A nanobody against a phage tail assembly chaperone

An aspartate on a helix sits at the center of this site on the target, a phage tail assembly chaperone from Pseudomonadota. The starting nanobody surrounds it with arginines, a serine and framework side chains, while CDR3 reaches across to neighboring helices. All structures and effects on binding here are computational predictions, not measurements.

Target: MNYKSLLKPNSAPTEIPALGQKVFVRRLSSTELDDYLKAIDRETDNDKLNVLGIELFLGALVNEDGSKPKKTDLPTVAELLAVHAPGDLKEAVMDVQRNSYGTLETARKN

Starting nanobody: EVQLVESGGGLVQAGGSLRLSCAASGSIDGILRMGWYRQAPGKQRVVVASIRTDGKPRYSNSVKGRFTISRDNAKNTVYLQMNSLKPEDTAVYYCWLFMIFMDKYWGQGTQVTVSS

The predicted pose of the binder on its target:
Amino acid sequence: MNYKSLLKPNSAPTEIPALGQKVFVRRLSSTELDDYLKAIDRETDNDKLNVLGIELFLGALVNEDGSKPKKTDLPTVAELLAVHAPGDLKEAVMDVQRNSYGTLETARKN
Amino acid sequence: EVQLVESGGGLVQAGGSLRLSCAASGSIDGILRMGWYRQAPGKQRVVVASIRTDGKPRYSNSVKGRFTISRDNAKNTVYLQMNSLKPEDTAVYYCWLFMIFMDKYWGQGTQVTVSS
């Protein structure tokens, strides 16, 4: 048995509601989530913490077929901040984490 | 309307120990992480340790093996046991918490001074 085949994740996209529409998200890897938590631990500015969260959300977006969106098809962090309420943005960030951990309770433990 | 109250700082000789405490109160439903920063004179505030709600800790390399972070979820209190203190550990220590709404709060700080 060659267990290096485990390096091929089952990553079918999940459709979730976010920011007033349906989007497709992938599960973030354990390394990606750990890197996010490390960045949060170091950051003292709530505005920059919001940016880190929105970047995590944008990094999780995929096309319906699971392919990476073109950079020109993604909004910027600044564009999202200009049009969405803080609570809606934070909900989208939490939902990407929930999809990756499997539950909101698991995300709260982090 | 989040309040964090640090205590336990002071003056100690190198090799000594201190235990810091931080109690959180106010609108604190939904804490995801708690931790400690420190700021030495003339330096930027840096992370020391953090702890998840389930008790899993993380430490900076400079304090691993010497400091222990723990929490009491019933009291919303985080502790930092600091052993084998060195003069380079001299700093103001700030407790912080990170909320489910992605906001971070910190206290006024407590001075730790380690004399050689």

Numbering runs sequentially along each chain, with no antibody scheme, making that aspartate target D41. Each round modifies the best design so far, the parent sequence.

Under I31A and L32A in CDR1, predicted affinity holds steady. Position 31 goes from grazing target R108 to resting against it, and position 32 has no lasting contact either way. Neither large side chain seems necessary, and the parent sequence stays.

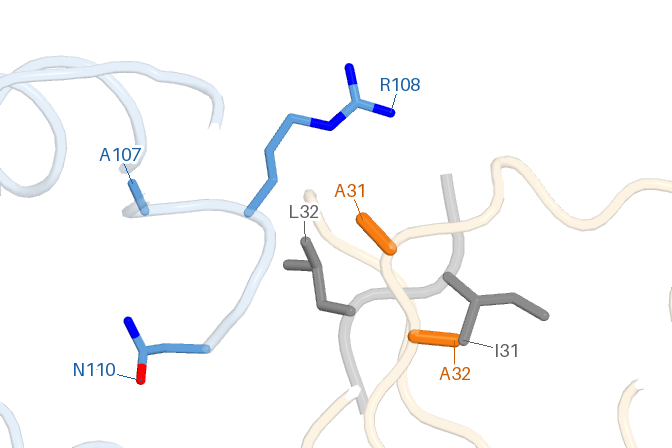
I31A and L32A near target A107, R108 and N110, with old side chains gray, new ones orange and target residues blue. Only one of the repeated predictions is pictured each time, with dashes for its possible hydrogen bonds; a bond that most other predictions lack is treated as absent in the text.

After D54S and R58Y in CDR2, the nanobody is expected to hold on more loosely than the parent sequence does. D54 has no stable partner, but R58 forms salt bridges with target D34 and D41. The variant cannot be placed reliably, so blaming the lost positive charge is an inference.

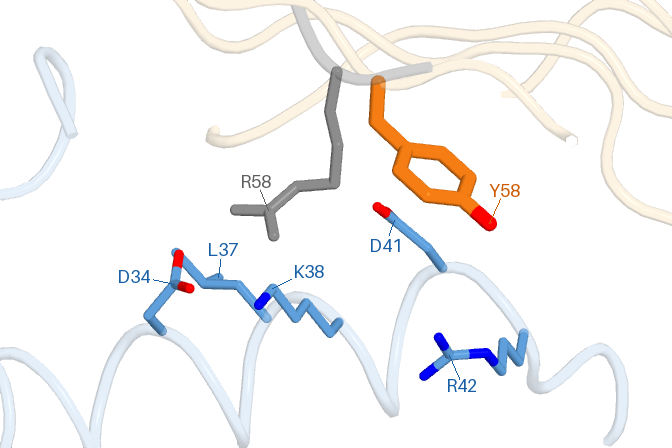
R58Y beside target D34, K38 and D41.

Binding after R33S in CDR1 and K104H in CDR3 is predicted to be greatly reduced. R33 pairs with target D41, while K104 hydrogen-bonds to the backbone of target I40, D41 and E43. No dependable pose emerges, and either loss could be responsible.

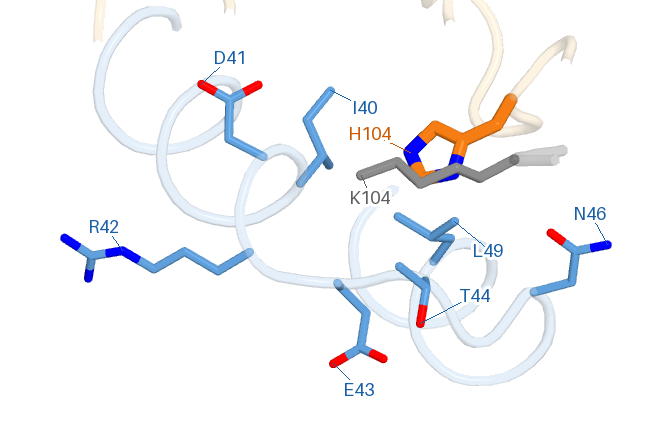
K104H beside target I40, D41 and E43.

The G30D and K104N variant, set against the parent sequence, is a much weaker predicted binder. Its placement is uncertain. G30 in CDR1 only brushes target R108, so I suspect asparagine is too short to replace the lysine's backbone bonds, although the new aspartate may also matter.

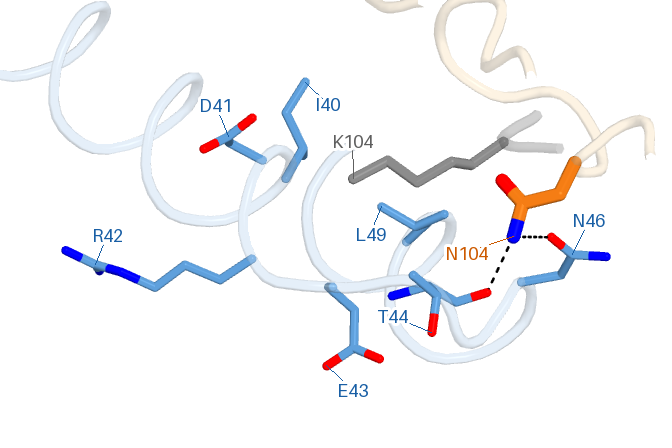
K104N near target I40, E43 and L49.

Once G30Y and L32Y are in CDR1, computed affinity is far lower. Neither original residue does much at the interface, and the variant has no reliable pose, so contacts do not explain this. The loop may accommodate the rings poorly or need glycine's flexibility.

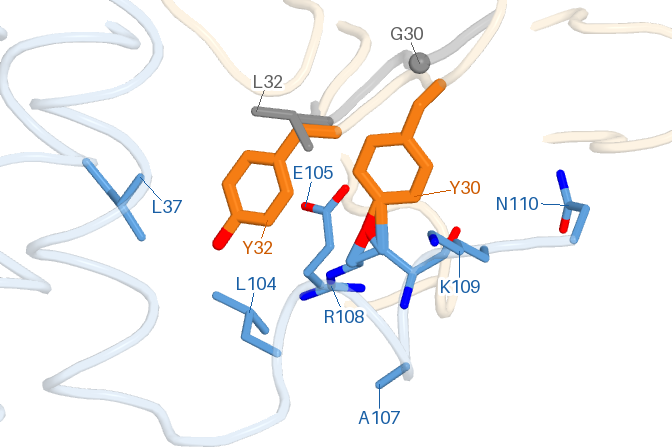
G30Y and L32Y near target L37, A107 and R108.

With R58F and K104D on the binder, modelled affinity decreases sharply. No convincing complex results. The arginine that bridges target D34 and D41 is gone, and a carboxylate replaces a lysine that donates hydrogen bonds to target backbone carbonyls. Both changes look unfavorable.

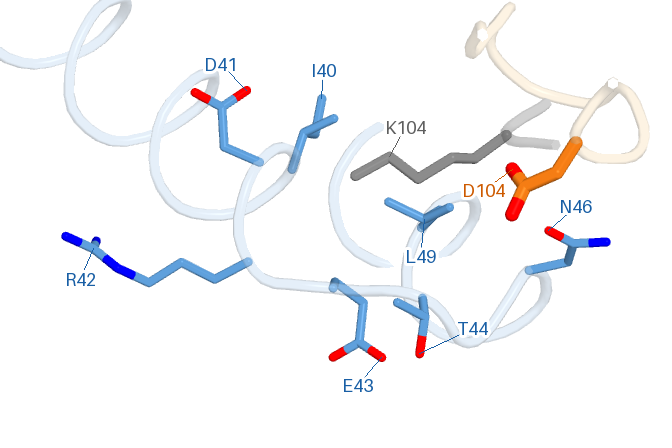
K104D beside target I40, D41 and E43.

Under R58M and D103S, predicted affinity goes down steeply. This removes the charges that pair CDR2 with target D34 and D41 and CDR3 with target K90. Neutral side chains cannot rebuild those salt bridges, which may be why the pose becomes uncertain.

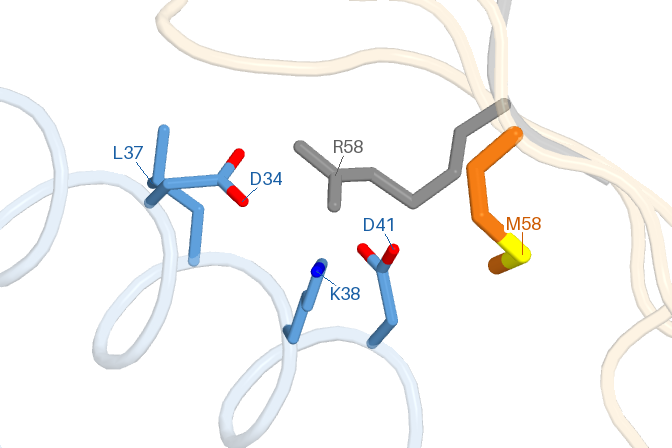
R58M beside target D34, K38 and D41.

After L32F and S50G, the modelled grip is looser than that of the parent sequence. Position 32 still makes no lasting contact, whereas glycine removes the CDR2 hydroxyl that bonds to target D41. That is a plausible cause, though binder F101 and K104 also lose contacts.

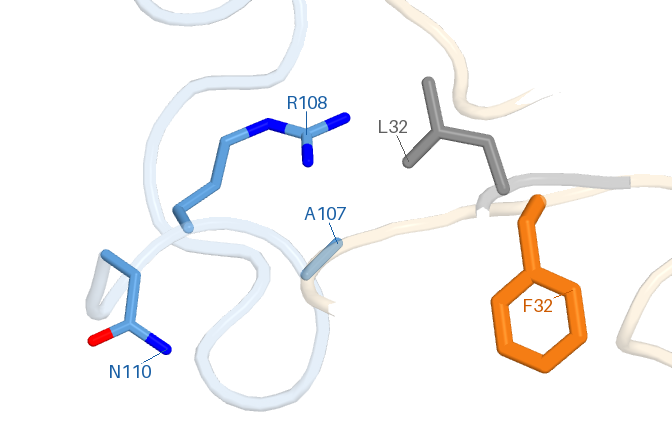
L32F with target A107, R108 and N110.

Predicted binding after F98V and F101M in CDR3 is much reduced. F98 lies against target I40 and L49, and F101 bonds through its backbone to target K90. Valine may leave that hydrophobic patch underfilled, but there is no trustworthy pose to check.

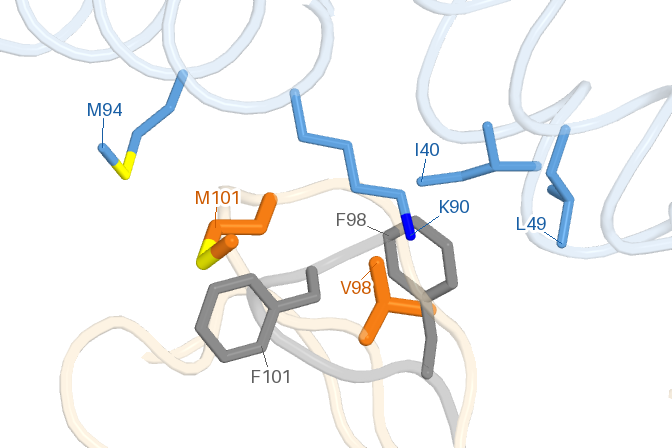
F98V and F101M near target I40, L49, K90 and M94.

The R33T and T53L variant is a stronger predicted binder than the parent sequence. T33 gives up the salt bridge to target D41, only grazing it and L37. In CDR2, L53 settles against target A107 and R108, where threonine made little contact, and binder R52 gains a salt bridge to target D34. These gains apparently outweigh the losses, which include some CDR3 contacts. Both replacements carry forward.

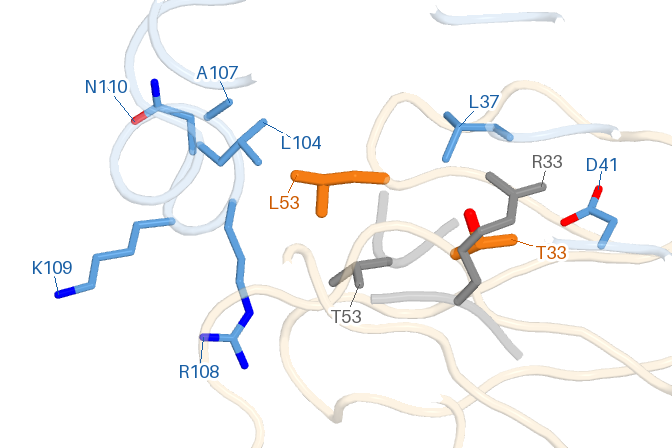
R33T and T53L near target L37, D41, A107 and R108.

Once F101T is in the sequence, expected affinity is far higher. The CDR3 phenylalanine lies against target K90 and M94; threonine keeps only M94, while framework V47 picks up target R42. The gain belongs to this replacement alone, though the contacts hardly explain its size. Perhaps a smaller residue lets the loop sit better. T101 joins the parent sequence.

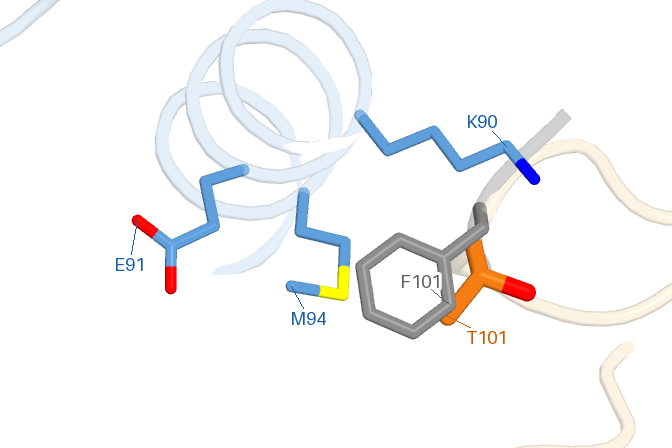
F101T beside target K90, E91 and M94.

With I31L and T33L on the binder, computed affinity increases. Position 31 loses a glancing contact with target A107, but L33 now nestles against target L37 and I40, and framework Y37 adds a hydrogen bond to the backbone of target R42. Better hydrophobic packing at 33 is a reasonable reading, though this round does not isolate it. Both replacements are kept.

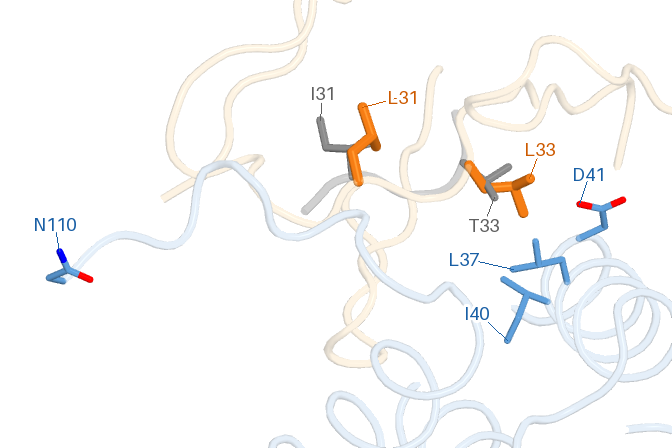
I31L and T33L with target L37, I40 and D41.

Under T101E and M102W in CDR3, predicted affinity drops a long way. Position 101 only skims target K90 and M94 either way. Tryptophan retains methionine's contacts with target N50, G53, K90 and V93 and adds I54 and L89. Touching more is not necessarily fitting better: the ring may crowd these helices, or the glutamate may carry an uncompensated charge.

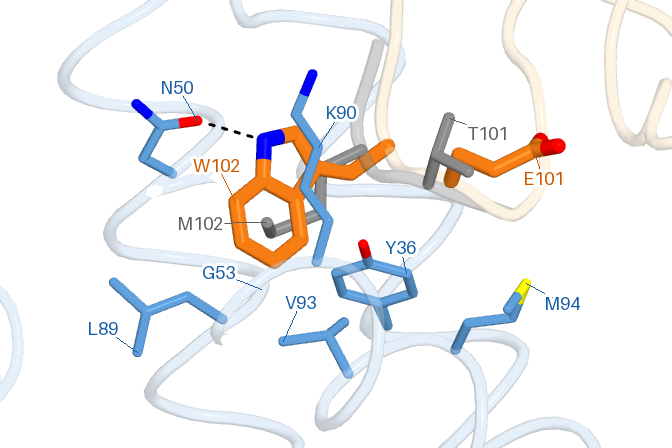
T101E and M102W among target N50, G53, L89, K90, V93 and M94.

After R52K and K56P in CDR2, the nanobody is predicted to hold on about as tightly as before. Lysine at 52 preserves the salt bridge to target D34 and the contact with target L37, while proline loses the bridge from 56 to D34. That bridge seems dispensable with other positive charges nearby. Neither replacement is kept.

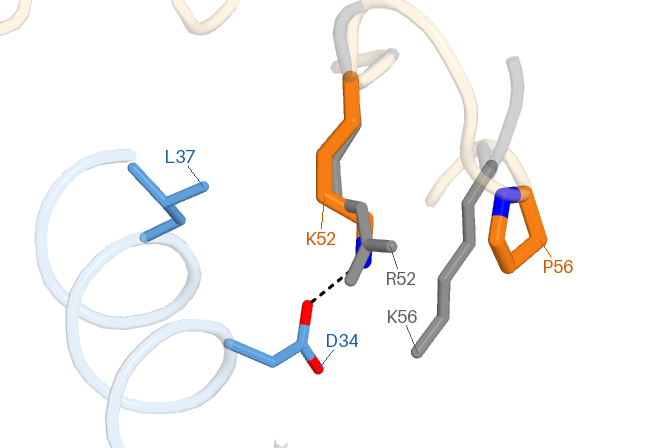
R52K and K56P beside target D34 and L37.

Modelled binding after L33Y and I100Y is greatly reduced. Y33 adds target Y36 to leucine's contacts, while Y100 in CDR3 keeps target M94 but trades Q97, including a backbone hydrogen bond, for R98. Framework Y37 loses its bonds to the target backbone at R42 and E43, suggesting that the added bulk shifts the interface.

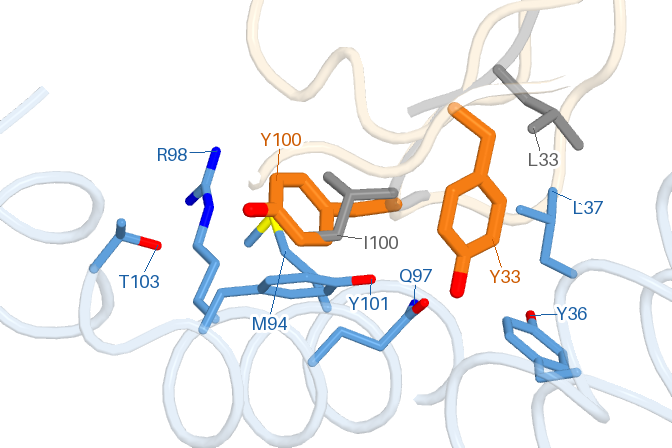
L33Y and I100Y near target Y36, L37, M94, Q97 and R98.

The L33F and I100V variant, set against the parent sequence, is a far weaker predicted binder. V100 retains isoleucine's contacts with target M94 and Q97, while F33 reaches target Y36 and binder Y37 again lets go of target R42. A ring at 33 is the common suspect in these two rounds, although neither tests it alone.

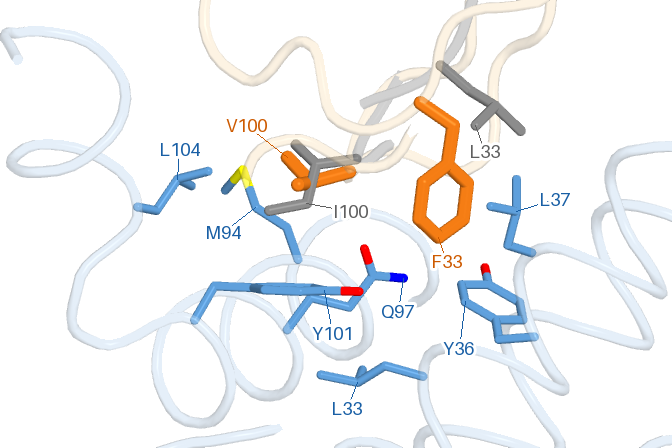
L33F and I100V on the binder near target Y36, L37, M94 and Q97.

Once R58Y and M102L are in place, expected affinity is lower. Tyrosine loses the salt bridges to target D34 and D41 and merely brushes the latter. Leucine keeps target G53 and V93 but misses N50 and K90. Lost charge and shorter reach could both contribute.

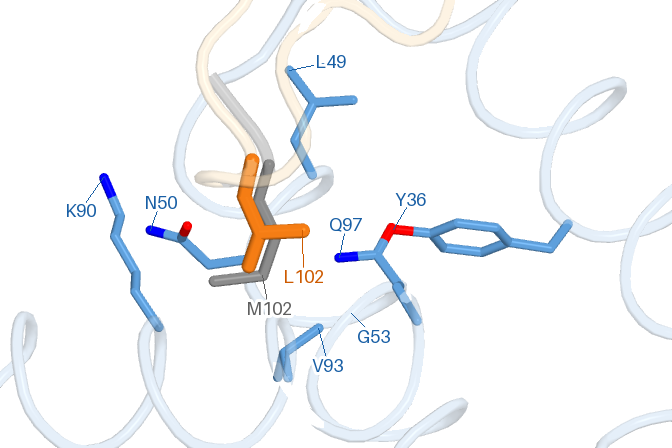
M102L among target N50, G53, K90 and V93.

With L33V on the binder, computed affinity roughly matches that of the parent sequence. Valine keeps target L37 but no longer reaches I40, and binder L32 slips off L37. A smaller aliphatic side chain seems sufficient here, but with no clear gain, leucine stays.

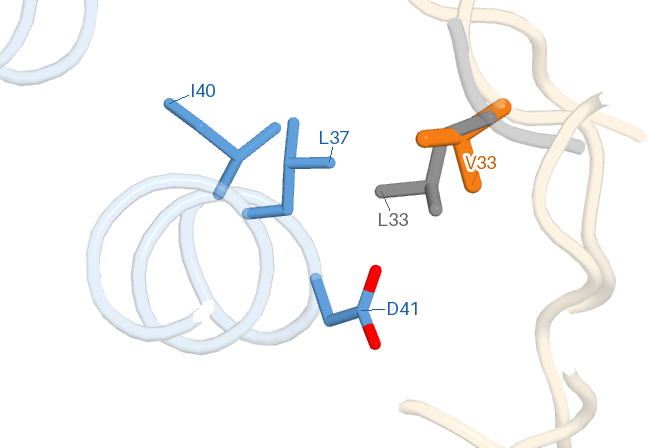
L33V beside target L37, I40 and D41.

The best design overall carries I31L, R33L, T53L and F101T. Its interface is confidently modelled, and it is predicted to bind far better than the starting nanobody.

Final sequence: EVQLVESGGGLVQAGGSLRLSCAASGSIDGLLLMGWYRQAPGKQRVVVASIRLDGKPRYSNSVKGRFTISRDNAKNTVYLQMNSLKPEDTAVYYCWLFMITMDKYWGQGTQVTVSS

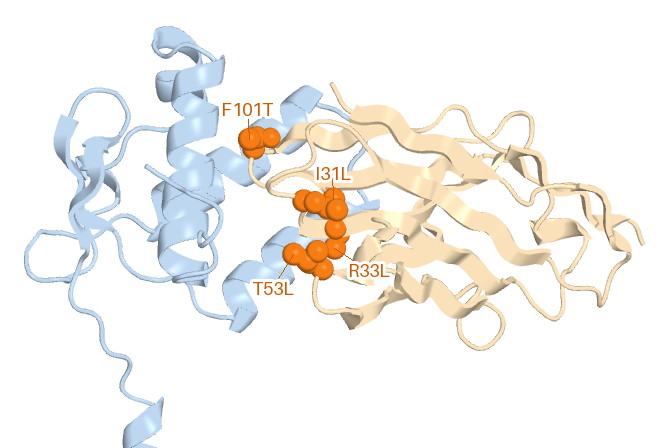
The final complex, with the target pale blue, the binder pale orange and side chains that differ from the start as orange spheres.

The predictions favor a binder that meets target D34 and D41 with positive charge and hydrogen-bond donors: arginine at 58, arginine or lysine at 52, and serine at 50. Binder Y37 and K104 hold the target backbone where that helix runs into a loop. Every variant replacing R58 or K104 fares worse, although each also carries another replacement.

Around this polar center, the predictions favor hydrophobic residues of the right size: leucine or valine at 33 against target L37, phenylalanine at 98 over target I40, isoleucine at 100 against target M94, and flexible methionine at 102 between target G53 and V93. The clearest single preference is threonine over phenylalanine at 101. On the less direct evidence of paired replacements, the things to avoid are replacing binder G30, removing the charges at 58 and 104, and putting aromatic rings at 32, 33, 100 or 102.